Fitting a Helical Minibinder to a ToxN/AbiQ Family Toxin

A surface that mixes lysines, nonpolar side chains and exposed backbone asks a binder to manage charge, packing and hydrogen bonding at once. Such a site lay on the target, a ToxN/AbiQ family toxin of a type III toxin-antitoxin system from the Terrabacteria group. All structures and outcomes here came from computational prediction, not from measurement.

Target sequence: MKVETGYIYHIKEDFFDKINDKGLMINHENGKARPTYFTIKDKEILWFIPLSSKVAKYQPIIDKKIKKYGSCKSIMISEIANKQSVILLQNAFPTLEKYIDHPHTINGAPVRVADNLKEEILENFNSLLALKKQGTNLFFPDIDKIKQIMLDELK

Starting 70-residue binder: QEKYTAEDAKAFLKRILDMAGKGELNEEERREFKRLADEMWDDVKSSIEDDDEAEELMALYEDAIQALMQ

Here is the predicted structure of the unmutated complex.
């Protein structure tokens, strides 16, 4: 299976079972596997961002962050495949290609994020990484520990 | 398991916001309180089951850290 940034995938349950980090969003909700967006590859490490349909839950949180800080880098709401989606950068996680189960499809077609949204997501993701390096960690998963576990698997 | 509860972390973060808002912290205290806030946050953030509680705690953490770093 060819895995490309800008596309959406489903992740194997084995990954979540191995990591056992409650900061990772539940992989199945209401009988449906959670779609996750592939934002960037760093050597063998692939970074994914989970999606949610719960716009009404997250819009007020986004509004509060914008009012207080002038922007919200940790959560985005945007249209993906003609549906509003919540992009939860704060729950991003690193994994390996072996843990990708299959592409997320609609009517049998892979879902690709538009180029302008792809660039915006990556910019916000890099901003969160920079904030963390500067001392403000806005990631729910322990992404350093997860990354180290994935690196150890490659040895 | 976790060394702190979510309520412990929340109470401490609120105390930081109160003390920082009153100008009661010197640089050494700011560094020590940040170290402890990060320790509490890292300990509890991966184990909070209620999504609303998790989002509230993240907001408090961000506010407290920004107040300490100013």
């Amino acid at each position: 299976m060819k895995v490309e940034t800008g596309y959406i995938y489903h992740i194997k349950e084995d990954f979540f079972d191995k990591i056992n980090d409650k900061g990772l969003m539940i992989n199945h909700e209401n009988g449906k596997a959670r779609p996750t967006y592939f934002t960037i590859k760093d050597k063998e490490i692939l970074w994914f961002i989970p999606l949610s349909s719960k716009v009404a839950k997250y819009q007020p949180i986004i509004d509060k962050k914008i009012k207080k800080y002038g922007s919200c880098k940790s959560i985005m709401i945007s249209e993906i495949a003609n549906k509003q989606s919540v992009i939860l950068l704060q729950n991003a996680f690193p994994t390996l290609e072996k843990y990708i189960d299959h592409p997320h499809t609609i009517n049998g077609a892979p879902v690709r994020v538009a180029d302008n949204l792809k660039e915006e997501i990556l910019e916000n993701f890099n901003s969160l990484l920079a904030l963390k390096k500067q001392g403000t960690n806005l990631f729910f998963p322990d992404i350093d520990k997860i990354k180290q576990i994935m690196l150890d698997e490659l040895k | 398991q976790e060394k702190y509860t979510a309520e412990d972390a929340k109470a401490f973060l609120k105390r930081i916001l109160d003390m920082a808002g009153k100008g009661e912290l010197n640089e050494e205290e700011r560094r020590e309180f940040k170290r402890l806030a990060d320790e509490m946050w890292d300990d509890v953030k991966s184990s909070i089951e209620d999504d609303d509680e998790a989002e509230e705690l993240m907001a408090l953490y961000e506010d407290a850290i920004q107040a300490l770093m100013q």

The binder's second helix lay against the target loop from G135 to P141. Its third helix touched that loop and a target helix bearing K57, K65, K68 and Y69. Each design was made from, and compared with, the best sequence so far, called the template.

With A54D+E55R+E62K+D63P, the binder was predicted to rank far below the starting template. No reliable pose emerged. Binder A54 had packed against target F140, while binder E62 and D63 had paired with target K65 and K68. Burying a charge, facing lysine with lysine and putting proline inside a helix were all plausible costs.

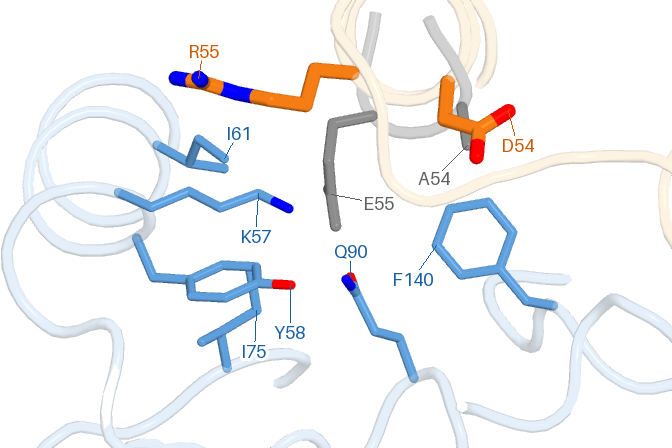
E55R and A54D are overlaid on the template's pose near target I61 and F140, with old side chains gray, new ones orange and target residues blue. Throughout, dashed lines are the polar contacts of just the one model drawn; the text counts only contacts that most of the models share.

The K45R+S47A+D51F+E55F changes greatly decreased predicted affinity. Binder K45 had hydrogen-bonded to the backbone of target F139, F140 and P141, whereas arginine reached only F139. The phenylalanines found target M25 and Y58 but gave up a salt bridge to K57 and a hydrogen bond to Q90, apparently a poor exchange.

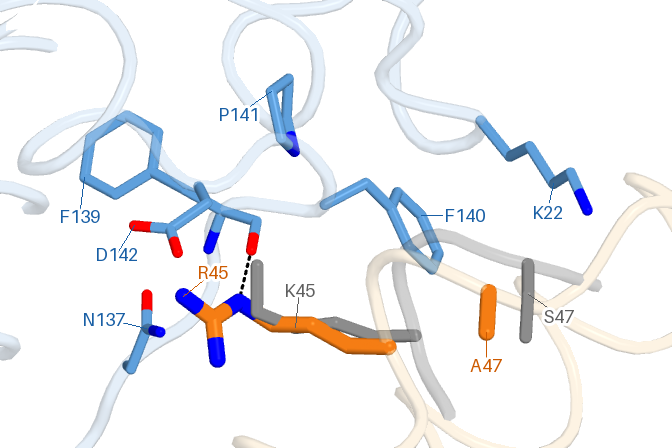
K45R and S47A are shown near target K22, F139 and F140.

Computationally, the binder carrying K34E+D52H+E55Q+D63N bound much less favorably than the template. Its placement was uncertain. Binder K34 had hydrogen-bonded to the backbone of target G135, and binder D63 had paired with target K68. Glutamate cannot ordinarily donate such a bond, nor can asparagine form a salt bridge, so either might have contributed.

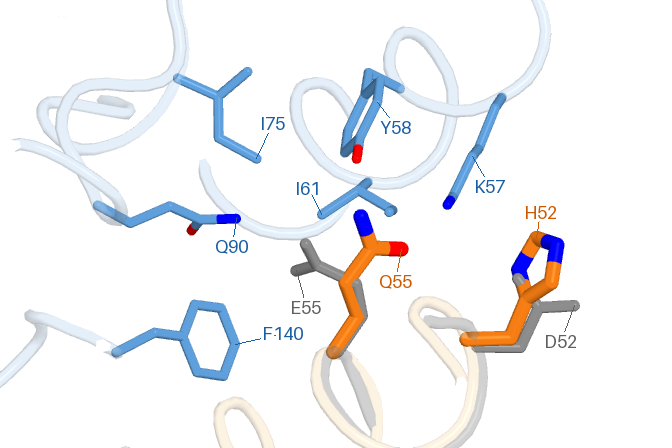
E55Q and D52H are overlaid on the template's pose near target K57 and Q90.

For E62T+M69I, the prediction was a large loss in affinity. Binder E62 had paired with target K65 and rested against Y69 and L138, which the shorter threonine only grazed. Binder position 69 remained peripheral. On the binder, E55 took over the lysine, but K45 lost backbone bonds and E49 lost its bridge to target K22, suggesting a wider disturbance.

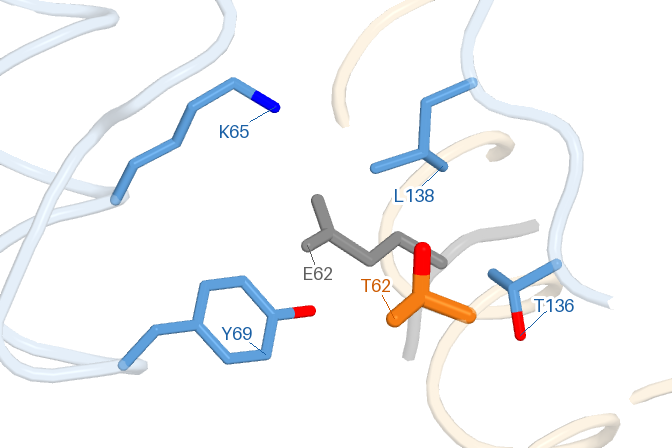
E62T is shown with target K65, Y69 and L138.

M58N+E62D was expected to render the binder far less potent at binding. No dependable complex was obtained. Binder M58 had nestled against target Q90, L138 and F140, with binder E62 also covering L138. Shorter, polar replacements probably left this largely nonpolar patch poorly filled.

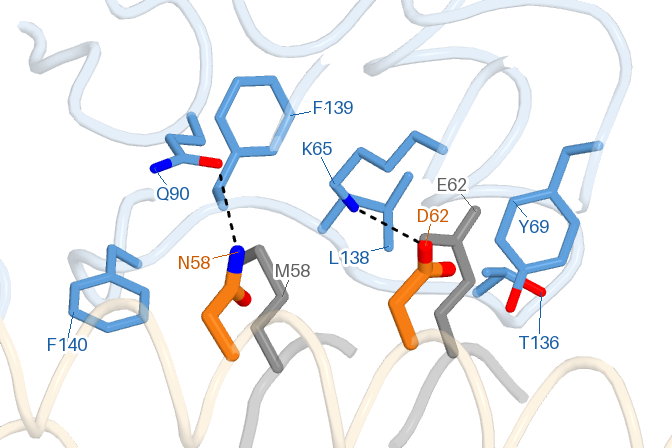
M58N and E62D are shown near target Y69, L138 and F140.

With S46N+D52S+E55L+E62A, the binder ranked below the template in predicted binding. Binder L55 contacted target Y58, I61, I75 and F140 but could not hydrogen-bond to Q90, while binder A62 lost the bridge to target K65 and scarcely reached L138. The added packing apparently did not repay these losses, and the starting sequence remained the template.

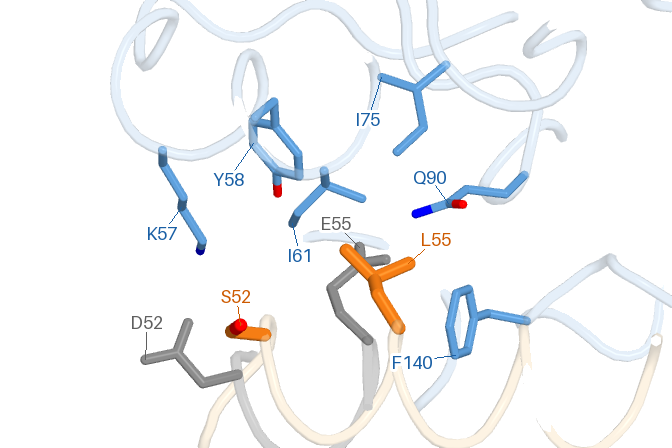
E55L and D52S are shown near target Y58, I61 and I75.

The A9T+D51P+E55N+I65M changes increased predicted affinity. Binder P51 traded a salt bridge for packing against target K57 and Y58, at the start of the third helix, where proline is generally tolerated. Binder N55 kept the hydrogen bond to target Q90 and lay against I61 and K65. On the binder, M65 still touched target T136, and T9 stayed outside the interface. Binder E56 also gained a bridge to target K64, and binder A59 a backbone bond to target Y69, suggesting that the helix had resettled. No single change could be credited, and all four entered the template.

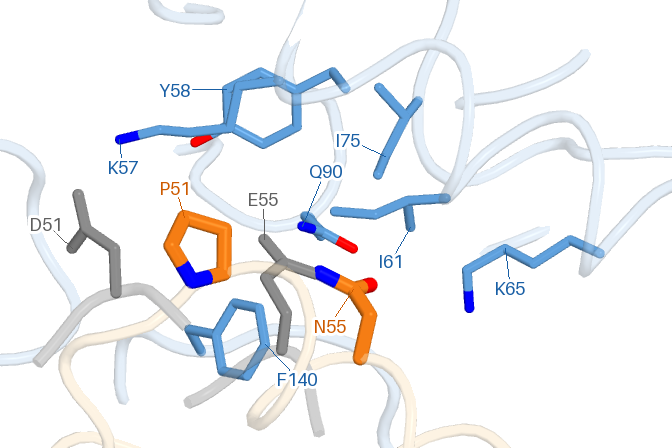
E55N and D51P are shown with target K57, Y58 and Q90.

Computationally, the binder carrying M58I+Y61T bound far less favorably than this new template. It could not be placed reliably. Binder M58 had covered target L138 and F140, while binder Y61 had lain along target T136 to L138 and bonded to the N137 backbone. The β-branched replacements probably lacked that reach.

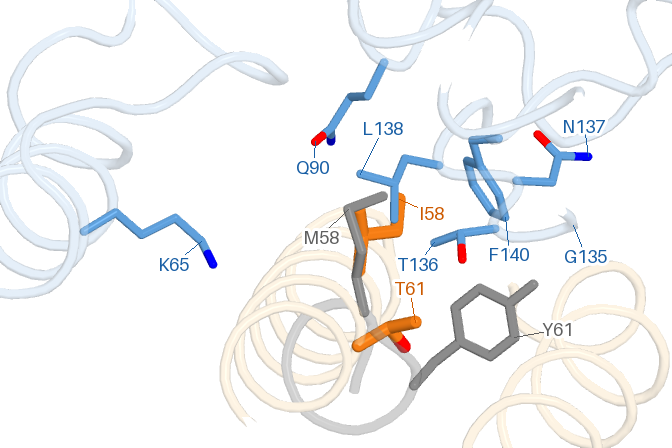
M58I and Y61T are shown beside target N137, L138 and F140.

The computed verdict on K45N+P51Q was a large loss in affinity. Binder N45 kept the bond to the backbone of target F139 but no longer lay against F140. Binder Q51 replaced packing against target K57 and Y58 with hydrogen bonds. Both positions thus surrendered nonpolar contact, which polar bonds seemingly could not replace.

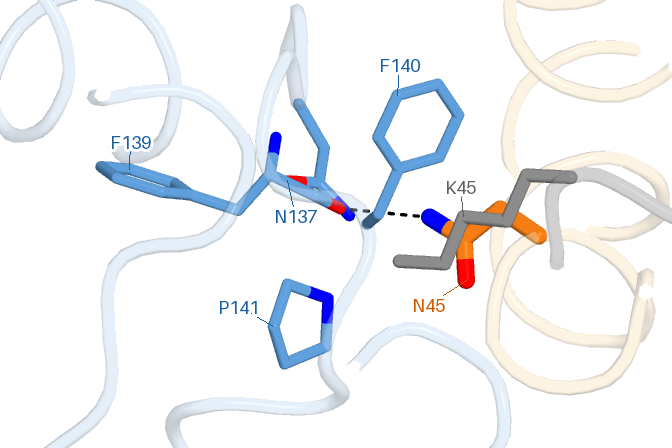
K45N is shown beside target F139 and F140.

E62T+D63Q was expected to make the binder much less potent at binding, and its pose was unresolved. Binder E62 had rested on target Y69 and L138, and binder D63 had bridged to target K68. Threonine probably fell short again, while neutral glutamine could not maintain the ion pair.

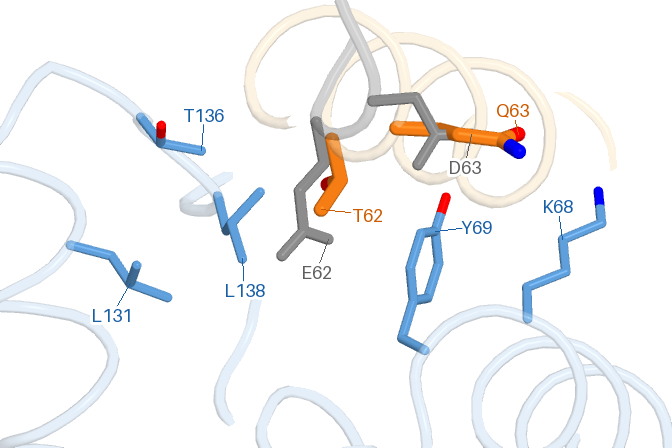
E62T and D63Q are shown near target K68, Y69 and L138.

With E2L+R15E+D42N+S46G, the binder was predicted to rank alongside the template. Binder N42 preserved the hydrogen bond to target N137, so that bond apparently needed no charge. Binder G46 shed bonds to the backbone of target G23 and F140, while binder L2 and E15 made no lasting contact. The template was unchanged.

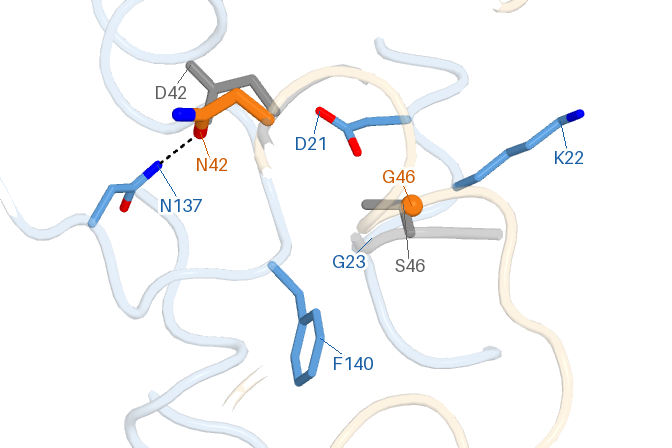
S46G and D42N are shown near target K22, G23 and N137.

The K34I+D52K+E62Y+M65Q changes sharply decreased predicted affinity. Binder D52 had paired with target K64, so lysine there might have been repelled. Binder K34, E62 and M65 had all touched the target loop between G135 and L138. Without a trustworthy pose, the contacts could not show which change was responsible.

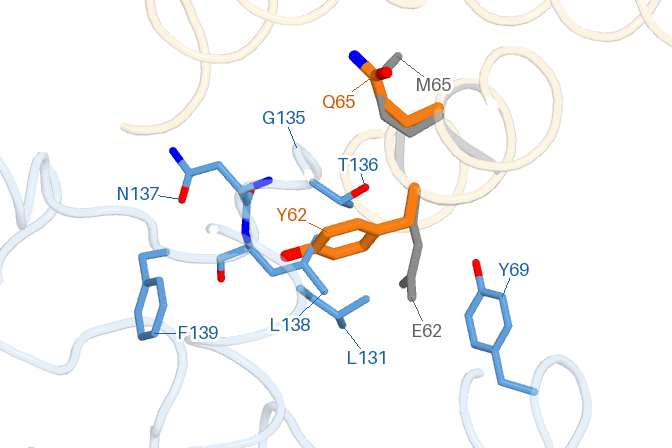
E62Y and M65Q are overlaid on the template's pose near target Y69, T136 and L138.

Computationally, the binder carrying S46G+E62Y bound more favorably than the template. Binder Y62 retained contact with target Y69 and L138 and extended to L131, while binder N55 gained a hydrogen bond to target K65. Binder G46 only brushed target K22 and G23. Fuller coverage of the nonpolar patch was a plausible explanation, though neither change was tested alone. The preceding loss thus seemed to depend on the changes accompanying tyrosine there. Both S46G and E62Y entered the template.

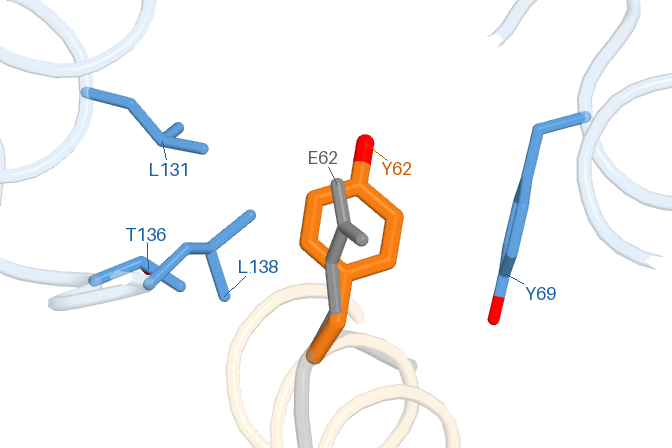
E62Y is shown with target Y69, L131 and L138.

For K45V+D50E+Y61H+Y62D, the prediction was a large loss in affinity, with no settled pose. Binder D50 had been marginal, but binder K45, Y61 and Y62 had all gripped the target loop. Valine could not supply lysine's hydrogen bond, and the smaller histidine and charged aspartate probably covered target L138 poorly.

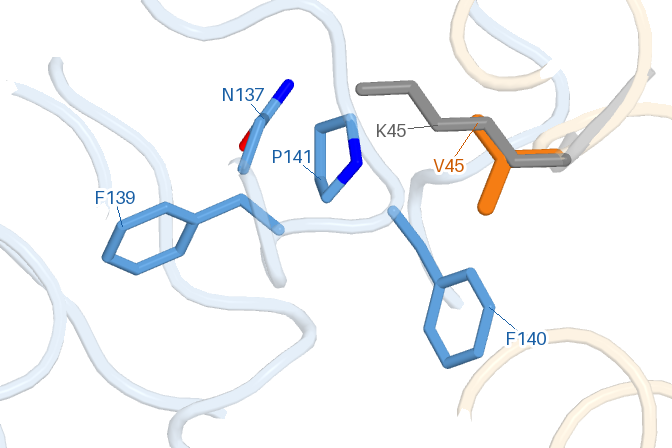
K45V is overlaid on the template's pose near target F139 and F140.

R15E+A59D was expected to leave the binder about equally potent at binding. Binder position 15 stayed clear of the target. Binder D59 kept alanine's contacts with target Y69 and added a salt bridge to K65, whose benefit was perhaps offset by the cost of removing water from the charges. Neither change was kept.

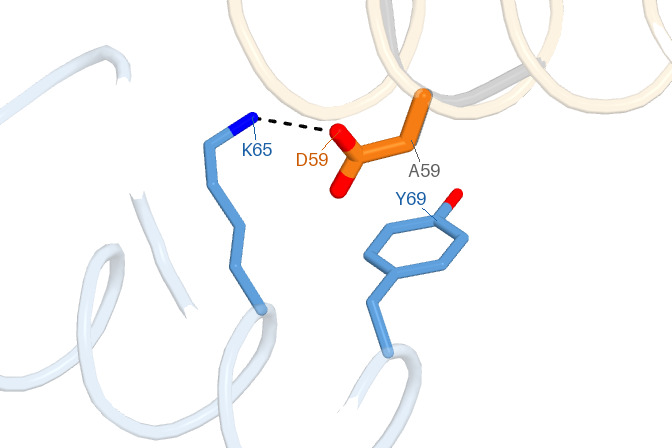
A59D is shown with target K65 and Y69.

With E2L+E27A+K34I+R35D, the binder ranked level with the template in predicted binding. Binder L2 lost a salt bridge to target K22, and binder I34 lost a glancing contact with target G135. Binder positions 27 and 35 had no steady contacts before or after. These edge interactions appeared dispensable, and the template stood.

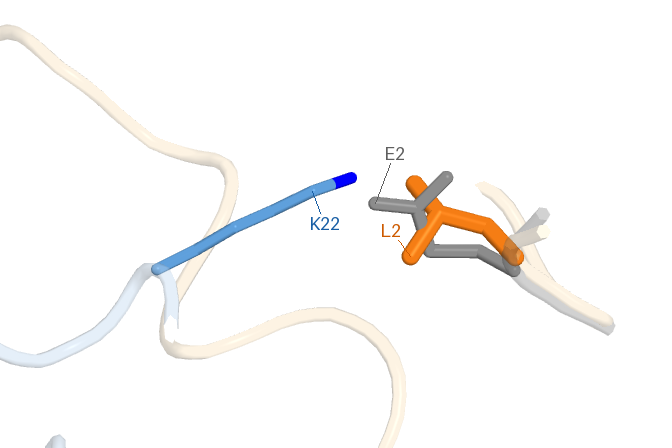
E2L is shown near target K22.

The N55Y+M69F changes greatly decreased predicted affinity. Binder Y55 lay against target I61, K64 and K65 but lacked asparagine's hydrogen bonds to K65 and Q90. Binder F69 reached target G135, while binder E56 lost its bridge to target K64. The two bulky rings might have shifted the third helix away from its polar partners.

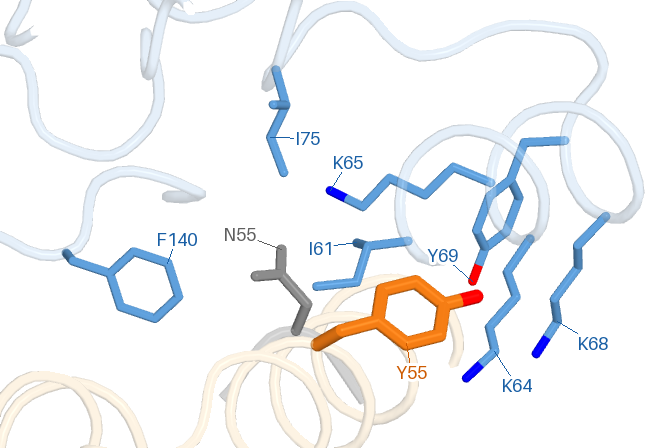
N55Y is shown with target I61, K64 and K65.

Computationally, the binder carrying K34E+K45F+Y61R+M65R bound far less favorably than the template. No credible placement emerged. Binder F45 had no side-chain donor for the backbone of target F139. Arginines also replaced binder Y61 and M65, which had rested on target T136, probably disrupting packing while adding positive charge near a lysine-rich surface.

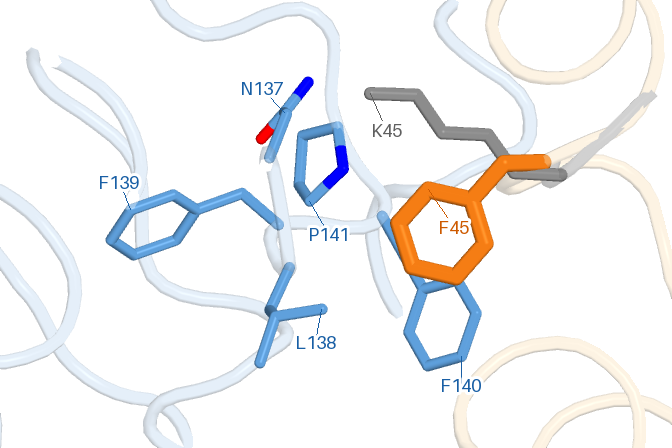
K45F is overlaid on the template's pose near target F139, F140 and P141.

The best design overall was the template that combined A9T+D51P+E55N+I65M with S46G+E62Y. It was predicted to bind better than the starting sequence, with a confidently modelled interface.

Final binder: QEKYTAEDTKAFLKRILDMAGKGELNEEERREFKRLADEMWDDVKGSIEDPDEANELMALYYDAMQALMQ

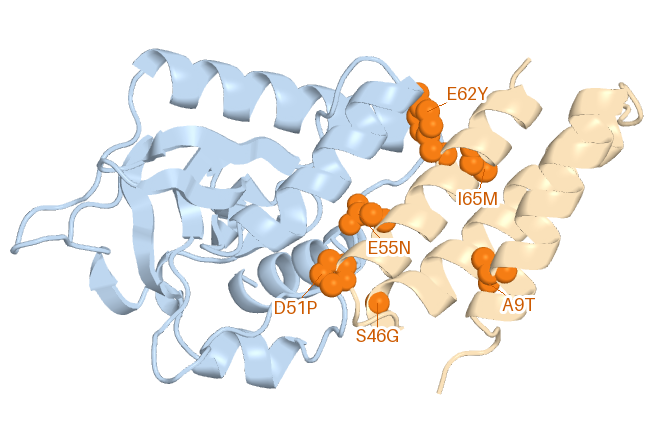
The final complex is shown with the target pale blue, the binder pale orange and side chains that differ from the start as orange spheres.

The predictions favored a binder that covered target L138 and F140 while hydrogen-bonding to the surrounding backbone. Binder W41, K45 and Y61 combined packing with hydrogen-bond donors, and A54, M58 and M65 supplied nonpolar surface. Binder position 62 favored a side chain with reach, with tyrosine spanning target Y69, L131 and L138. Facing the target helix, the favored binder had proline at 51, a compact amide at 55 and acids at 52, 56 and 63 to meet target K64 and K68.

The predictions disfavored designs that replaced binder K45, M58 or Y61, shortened position 62, removed the charge at 63, put large nonpolar groups at 55 or set positive charges opposite the target's lysines. Binder positions 2, 15, 27 and 35 appeared tolerant. Because changes always came in groups, these preferences held most firmly for the combinations tried.